# Designing a minibinder against a bacterial DUF1810 domain-containing protein

The target is a bacterial DUF1810 domain-containing protein.

Target sequence: MQDLRDPFDLERFVSAQAHTYERVVSELTAGKKQSHWMWYTFPQMRGLGSSAMSEKYGIGSYEEALAYVCHPVLGPRLAQMTALILEHRYDSLLQILGNPDNLKFHSSMTLFAAVTGHESIYARALFTFCNGPDPKTMEFLSKSRKLD

Starting binder: DKKEEKRKKLLKELEKEAEEYSKLKKRRKELRDNGGDDKKEREEIDKKIAEISEELFDAFLDFIRL

Predicted starting complex, target first:
Amino acid sequence: MQDLRDPFDLERFVSAQAHTYERVVSELTAGKKQSHWMWYTFPQMRGLGSSAMSEKYGIGSYEEALAYVCHPVLGPRLAQMTALILEHRYDSLLQILGNPDNLKFHSSMTLFAAVTGHESIYARALFTFCNGPDPKTMEFLSKSRKLD
Amino acid sequence: DKKEEKRKKLLKELEKEAEEYSKLKKRRKELRDNGGDDKKEREEIDKKIAEISEELFDAFLDFIRL
């Protein structure tokens, strides 16, 4: 049963990040991911992976992604982490995040650029490090949007 | 039908623009690495990159709204 104050259970992300966020900031400031935190710090659309982690921390809809960026804790954190990665814009995503986390970042930035627009930091990261949107995320967004 | 034809057309457009975007980014990197002072070419490439990124983003939104 979902809480009307948190209809998407975004608390799962807040809880997952509570003990790891400062380490994430430290690793990204240094320009190299060294520990495991990708699933809940740069979330992507649900269904791109098959693991329990991908299911738990997958974003289920455009509306959930919008709620995520509007969240008073999660939104600012996502922007800060994205800005830290952009400070290493002359390195590749592979150098910063490794494989397959570079692909997760591409998917995540595609998702959040879609809900925030071309002027957002997520669109900037997308075009800085990638050559356009992630096709799998585009397909999921196309299928998950409700028509009026 | 018409909706699927439009999706295929947008996807092809996105692929073409992504390839052009990639080429322009390579050219910009070459200009930086060669130490050239061709300010005019750098400004032209930056302008083209900005135009194509906006076009790519618009096509992306059109696609997900289908």

None of these binders has been made or assayed, so all structures and effects on binding are predictions.

## Round 1

The binder takes p.Lys3Arg + p.Phe63Tyr. Lys3 grazes the target's Leu147, and Phe63 rests on its Met138. Predicted affinity is essentially unchanged, so the starting design remains the reference. Arg3 only brushes target Lys146, while Tyr63 keeps the Met138 contact and hydrogen-bonds to target Glu139, without evident net benefit.

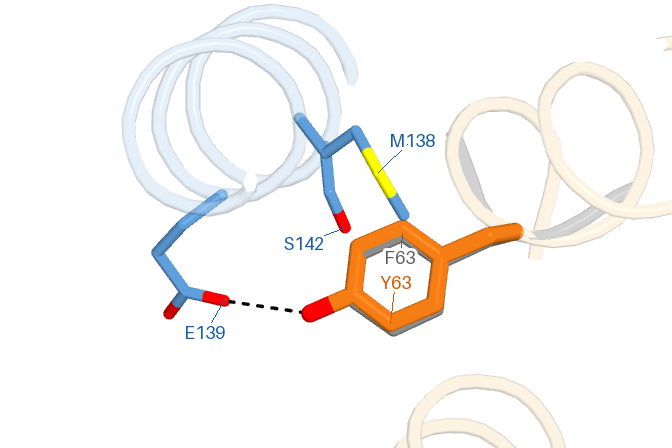
The p.Phe63Tyr site, with the old side chain gray, the new one orange, and target Met138, Glu139 and Ser142 blue. In every panel, a dashed line is a polar contact in that particular model; the discussion ignores those that don't recur across predictions.

## Round 2

In p.Arg7Lys + p.Ser22Ala + p.Lys40Ala, Arg7 starts out salt-bridged to target Glu139 and hydrogen-bonded to Ser142. Ser22 touches target Asn131, and Lys40 has no lasting contact.

The set is expected to enhance affinity and becomes the reference. Lys7 keeps Ser142 but loses the salt bridge and sits near the target's like-charged Lys146, while Ala22 still meets Asn131. These contacts don't explain the gain; alanine's preference for helices may contribute.

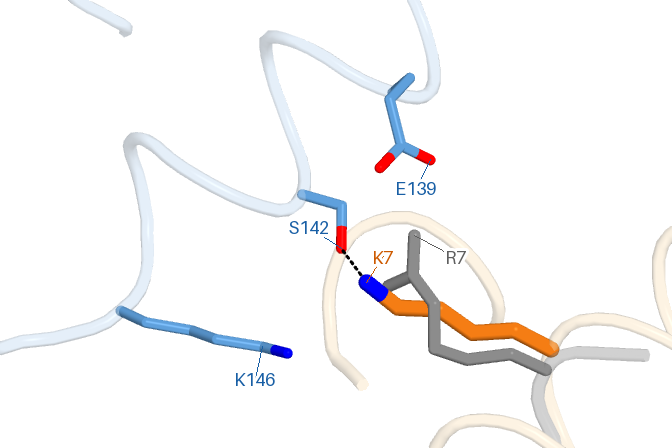
p.Arg7Lys beside target Glu139, Ser142 and Lys146.

## Round 3

Next comes p.Phe57Leu + p.Leu61Ala + p.Leu66Ala. Phe57, on the second helix, lies against the target's Ala113, Gly117, His118 and Phe127, whereas both leucines merely skim the target. The result is a large predicted loss, with no reliable binding mode. I suspect leucine cannot fill the space of the Phe57 ring, though the alanines may share the blame.

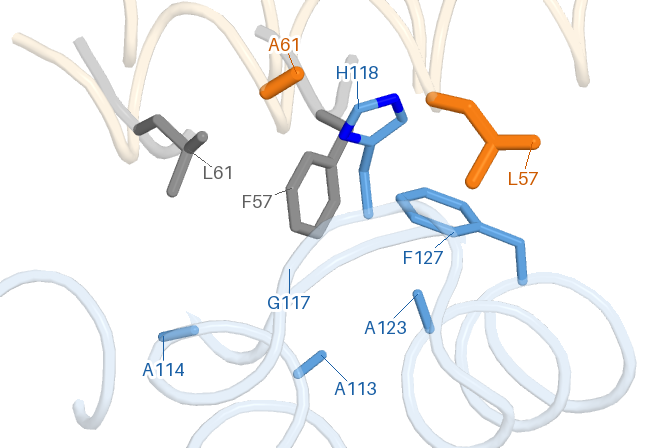
p.Phe57Leu and p.Leu61Ala with target Ala113, Ala114, Gly117, His118 and Phe127.

## Round 4

With p.Lys7Arg + p.Leu14Gln + p.Leu66Asp, the residues replaced are Lys7, bonded to target Ser142, Leu14, against target Met138, and the peripheral Leu66. This is expected to reduce affinity sharply.

The binder shifts. Gln14 hydrogen-bonds to the target backbone at Asn131 and Pro133, Arg7 touches Glu139, and Asp66 has no stable partner. Binder Tyr21 moves from target Phe127 to Cys130, and Ala22 leaves Asn131. Since arginine already served at position 7, the polar replacements for leucine are likelier causes.

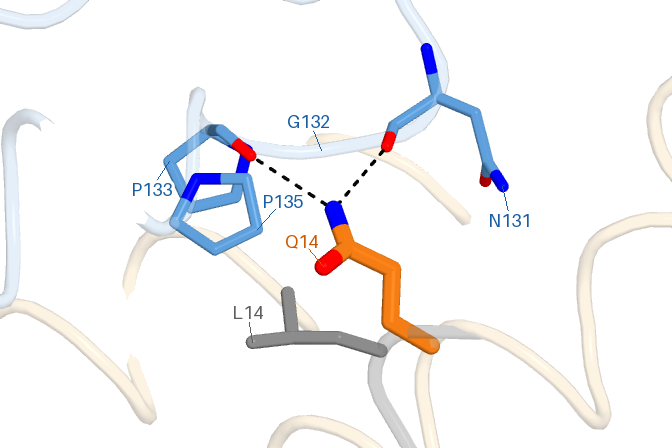
p.Leu14Gln near target Asn131, Pro133 and Pro135, with the old binder laid onto the new pose.

## Round 5

The substitutions are p.Lys25Phe + p.Phe57Gln + p.Ile64His. Lys25 hydrogen-bonds to the target's Asn131 and to its backbone at Phe127, Thr128 and Cys130. Phe57 adjoins target Phe127, and Ile64 meets Met138, Leu141 and Arg145. The combination is predicted to be severely damaging, and placement becomes uncertain. Phenylalanine cannot donate lysine's hydrogen bonds, and two hydrophobic contacts turn polar; any of these could be responsible.

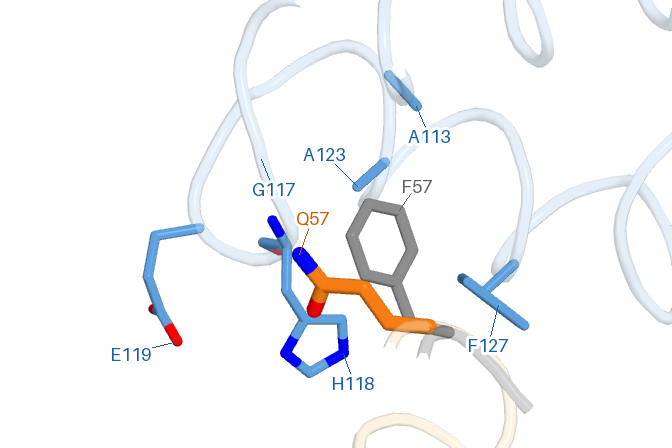
p.Phe57Gln laid onto the earlier pose, among target Ala113, Gly117, His118 and Phe127.

## Round 6

In p.Arg32Gln + p.Phe60Tyr + p.Phe63Lys, Arg32 leans on target Tyr90, Phe60 sits among Thr110, Ala114, Pro133 and Met138, and Phe63 covers Met138 and Ser142. A large predicted loss follows, without a dependable complex. Bringing a hydroxyl and a charge onto the mostly nonpolar surface around Met138 is plausibly costly.

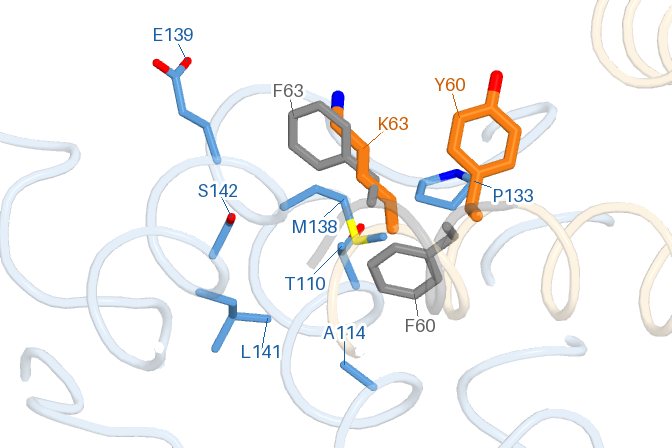
p.Phe60Tyr and p.Phe63Lys around target Ala114, Pro133, Met138 and Glu139.

## Round 7

Here the binder carries p.Tyr21Arg + p.Glu54Gln + p.Leu56Lys. Tyr21 contacts the target's Phe127 and Asn131 and hydrogen-bonds to the Phe127 backbone. Leu56 also touches Phe127, and Glu54 meets target His118. These changes are expected to reduce affinity greatly, leaving no trustworthy pose. Charged side chains probably make poor neighbors for Phe127 compared with a ring and a leucine.

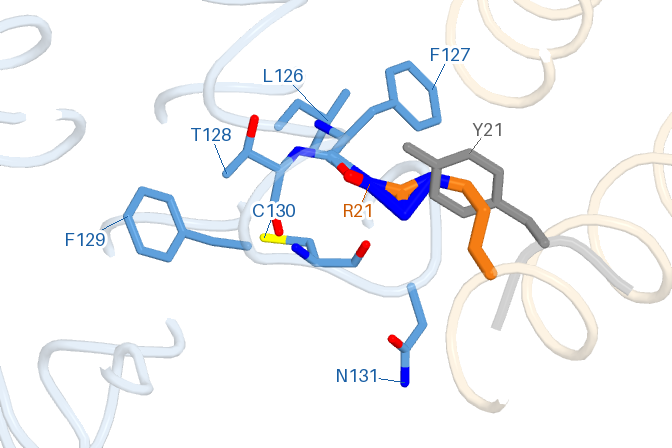
p.Tyr21Arg beside target Phe127, Cys130 and Asn131.

## Round 8

The set p.Leu14Tyr + p.Arg32Gln + p.Leu61Phe alters residues that touch target Met138, Tyr90 and, faintly, Ala114, respectively. It is predicted to be very damaging, and the binder finds no convincing placement. Two larger rings may crowd the interface, but p.Arg32Gln, shared with round 6, is also a suspect.

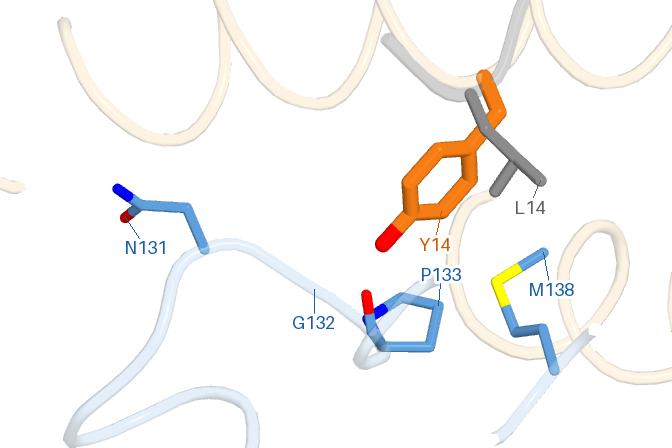
p.Leu14Tyr laid onto the earlier pose, near target Asn131, Pro133 and Met138.

## Round 9

Before p.Glu54Met + p.Phe63Ile + p.Arg65Tyr, Glu54 contacts target His118, Phe63 covers Met138 and Ser142, and Arg65 lies near the target's like-charged Arg145. The predicted loss is large, and the binding mode is unresolved. Removing that repulsion does not rescue the set; perhaps branched isoleucine covers Met138 less well than a ring.

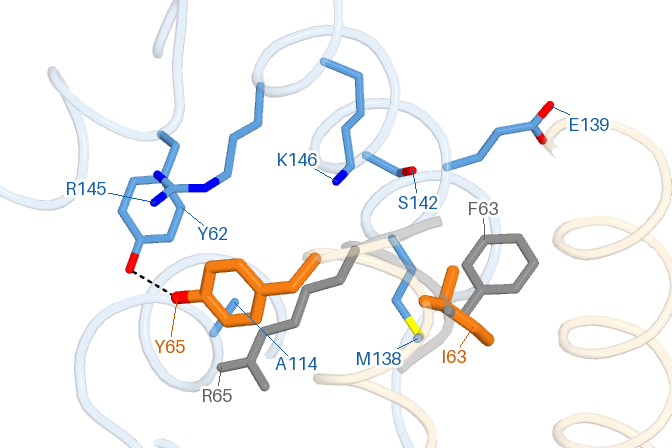
p.Phe63Ile and p.Arg65Tyr near target Met138, Ser142 and Arg145.

## Round 10

The pair p.Ile64Tyr + p.Arg65Trp replaces Ile64, nestled against target Met138, Leu141 and Arg145, and its neighbor, also close to Arg145. Affinity is expected to fall steeply, with no credible docking. The site may suit isoleucine's compact, nonpolar shape, although tryptophan's effect cannot be separated out.

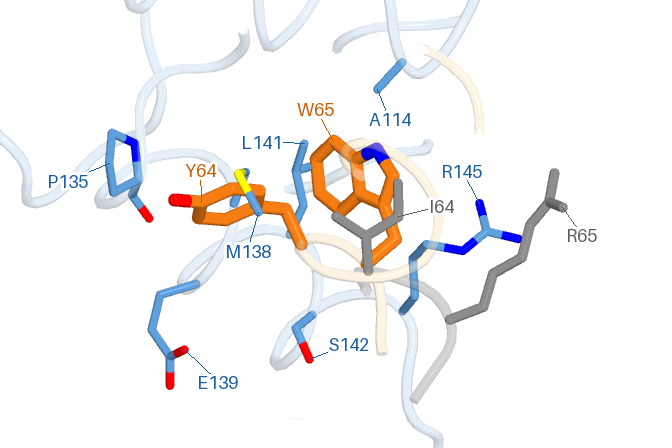
p.Ile64Tyr and p.Arg65Trp laid onto the earlier pose, by target Met138, Leu141 and Arg145.

## Round 11

Now p.Leu56Gly + p.Phe57Val + p.Ile64Thr changes two residues against target Phe127 and one against Met138 and Leu141. This is predicted to be highly damaging, and no pose is well supported. Each substitution removes hydrophobic surface, and glycine may also loosen the second helix.

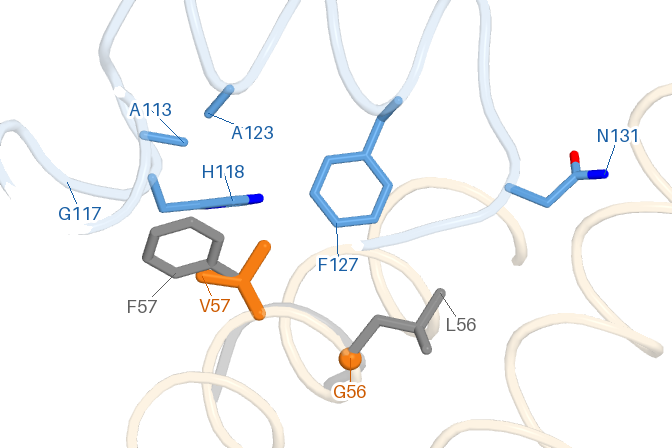
p.Phe57Val and p.Leu56Gly laid onto the earlier pose, near target Ala113, His118 and Phe127.

## Round 12

In p.Leu14Val + p.Ala22Val + p.Phe57Leu, the outgoing residues touch target Met138, Asn131 and the patch around Phe127, respectively. A major predicted loss results, again without a reliable complex. Leucine at 57 recurs from round 3 with different companions, strengthening the case against it, though valines also fit helices poorly.

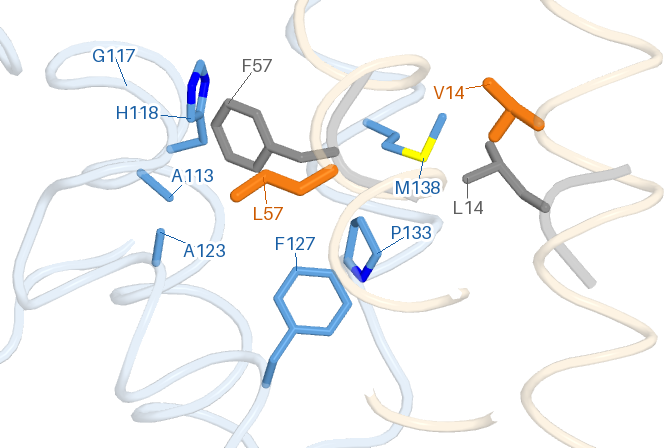
p.Phe57Leu and p.Leu14Val with target His118, Phe127, Pro133 and Met138.

## Round 13

The variant p.Leu14Phe + p.Arg32Ile + p.Phe57Ala swaps the residues lying against target Met138, Tyr90 and the Ala113–Phe127 patch. It is expected to reduce affinity drastically, and its position on the target is uncertain. Alanine would leave the ring's space largely empty, my leading explanation.

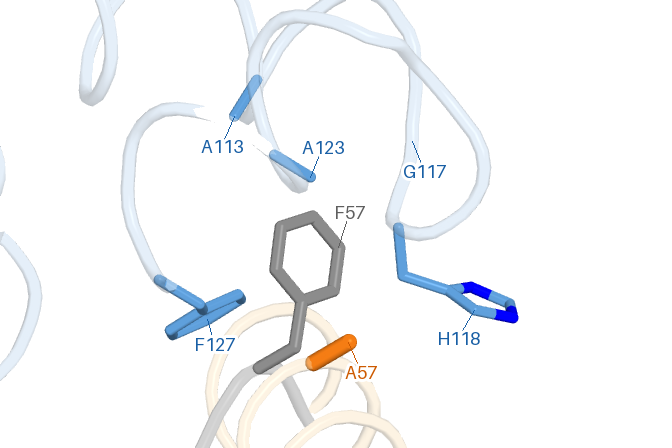
p.Phe57Ala facing target Ala113, Gly117, His118 and Phe127.

## Round 14

Both p.Leu11Met + p.Ala18Ser fall on the first helix, where Leu11 has no persistent target contact and Ala18 just reaches target Asn131. The pair is predicted to be advantageous and becomes the reference.

Met11 reaches the target's Pro135 and Met138, Ser18 hydrogen-bonds to its Asn131 backbone, and binder Phe63 gains contact with Glu139. Either substitution could help, since each adds contact where there was little to lose.

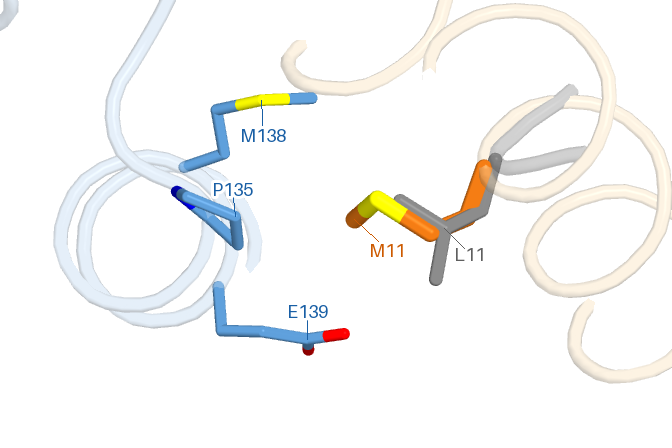
p.Leu11Met beside target Pro135, Met138 and Glu139.

## Round 15

With p.Ser18Arg + p.Lys25Phe + p.Phe57His, Ser18 and Lys25 begin bonded to the target's Phe127–Asn131 stretch, and Phe57 occupies its usual patch. The predicted loss is severe, with no well-defined pose. Those hydrogen bonds are probably disrupted, and histidine, though aromatic, is smaller and more polar than phenylalanine.

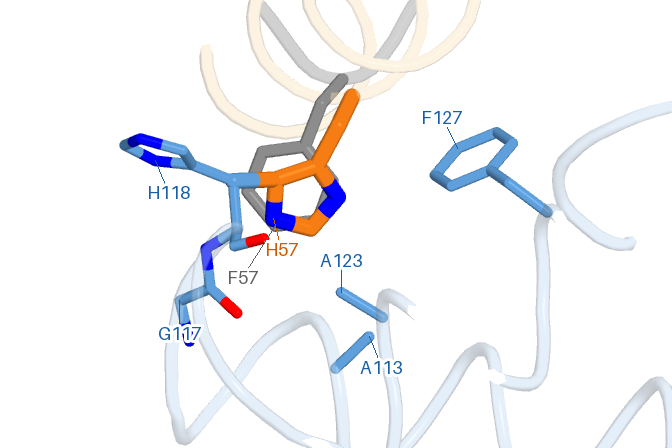
p.Phe57His among target Ala113, Gly117, His118 and Phe127.

## Round 16

The second helix receives p.Ser53Ala + p.Phe60Met + p.Phe63Tyr. Ser53 touches target Phe127; Phe60 meets Thr110, Ala114, Pro133 and Met138; and Phe63 meets Met138, Glu139 and Ser142. The outcome is a predicted gain, making this the reference.

Ala53 stays against Phe127, Met60 keeps its predecessor's partners except Thr110, and Tyr63 rests on Met138 while hydrogen-bonding to Glu139. Binder Lys7 gains a salt bridge to Glu139, though Met11 leaves Met138. Tyr63 brought no evident benefit in round 1, so nonpolar Ala53, flexible Met60 or the combination may matter more.

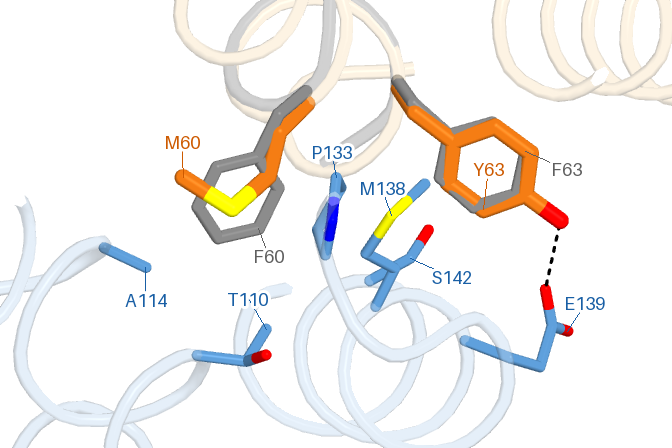
p.Phe60Met and p.Phe63Tyr near target Ala114, Pro133, Met138 and Glu139.

## Round 17

In p.Leu14Phe + p.Ala53Gly + p.Leu61Phe, Leu14 contacts target Pro133 and Met138, Ala53 contacts Phe127, and Leu61 skims Ala114. This is expected to reduce affinity, so the reference stands.

Phe14 keeps the same partners and Phe61 settles on Ala114, but Gly53 hardly reaches Phe127. Although Tyr63 adds contact with target Glu139, Lys7 loses its salt bridge, Lys25 its bond to Asn131, and Ile64 its contact with Met138. The added bulk or glycine's flexibility may disturb the fit.

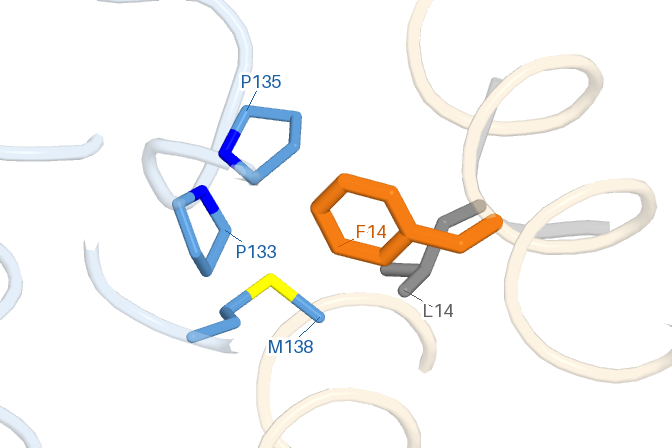
p.Leu14Phe beside target Pro133, Pro135 and Met138.

## What the target wants from a binder

The best design comes from round 16 and retains the substitutions of rounds 2 and 14. Its interface is confidently modelled, and its predicted binding is far better than at the start.

Final binder: DKKEEKKKKLMKELEKESEEYAKLKKRRKELRDNGGDDKAEREEIDKKIAEIAEELFDAMLDYIRL

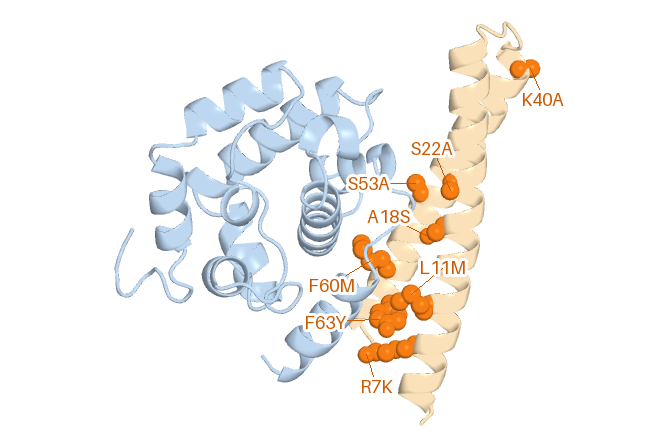
The final complex, with the target pale blue, the binder pale orange, and side chains that differ from the start as orange spheres.

The predictions favor hydrophobic cover over two target patches. Around Phe127, the binder uses Tyr21, Ala53, Leu56 and especially Phe57, whose ring also meets Ala113, Gly117, His118 and Ala123. Around Pro133, Pro135, Met138 and Leu141, it uses medium-sized nonpolar residues, Met11, Leu14, Met60 and Ile64, with an aromatic ring at 63.

Polar contacts complete the favored interface. Ser18, Tyr21 and Lys25 hydrogen-bond to the target backbone between Phe127 and Asn131, Lys7 and Tyr63 engage target Glu139, and Arg32 lies against target Tyr90.

The predictions argue against replacing Phe57, Leu14, Lys25 or Ile64, putting charges on the hydrophobic patches, or introducing glycine into the second helix. Because substitutions always came in groups, each single-position preference remains an inference.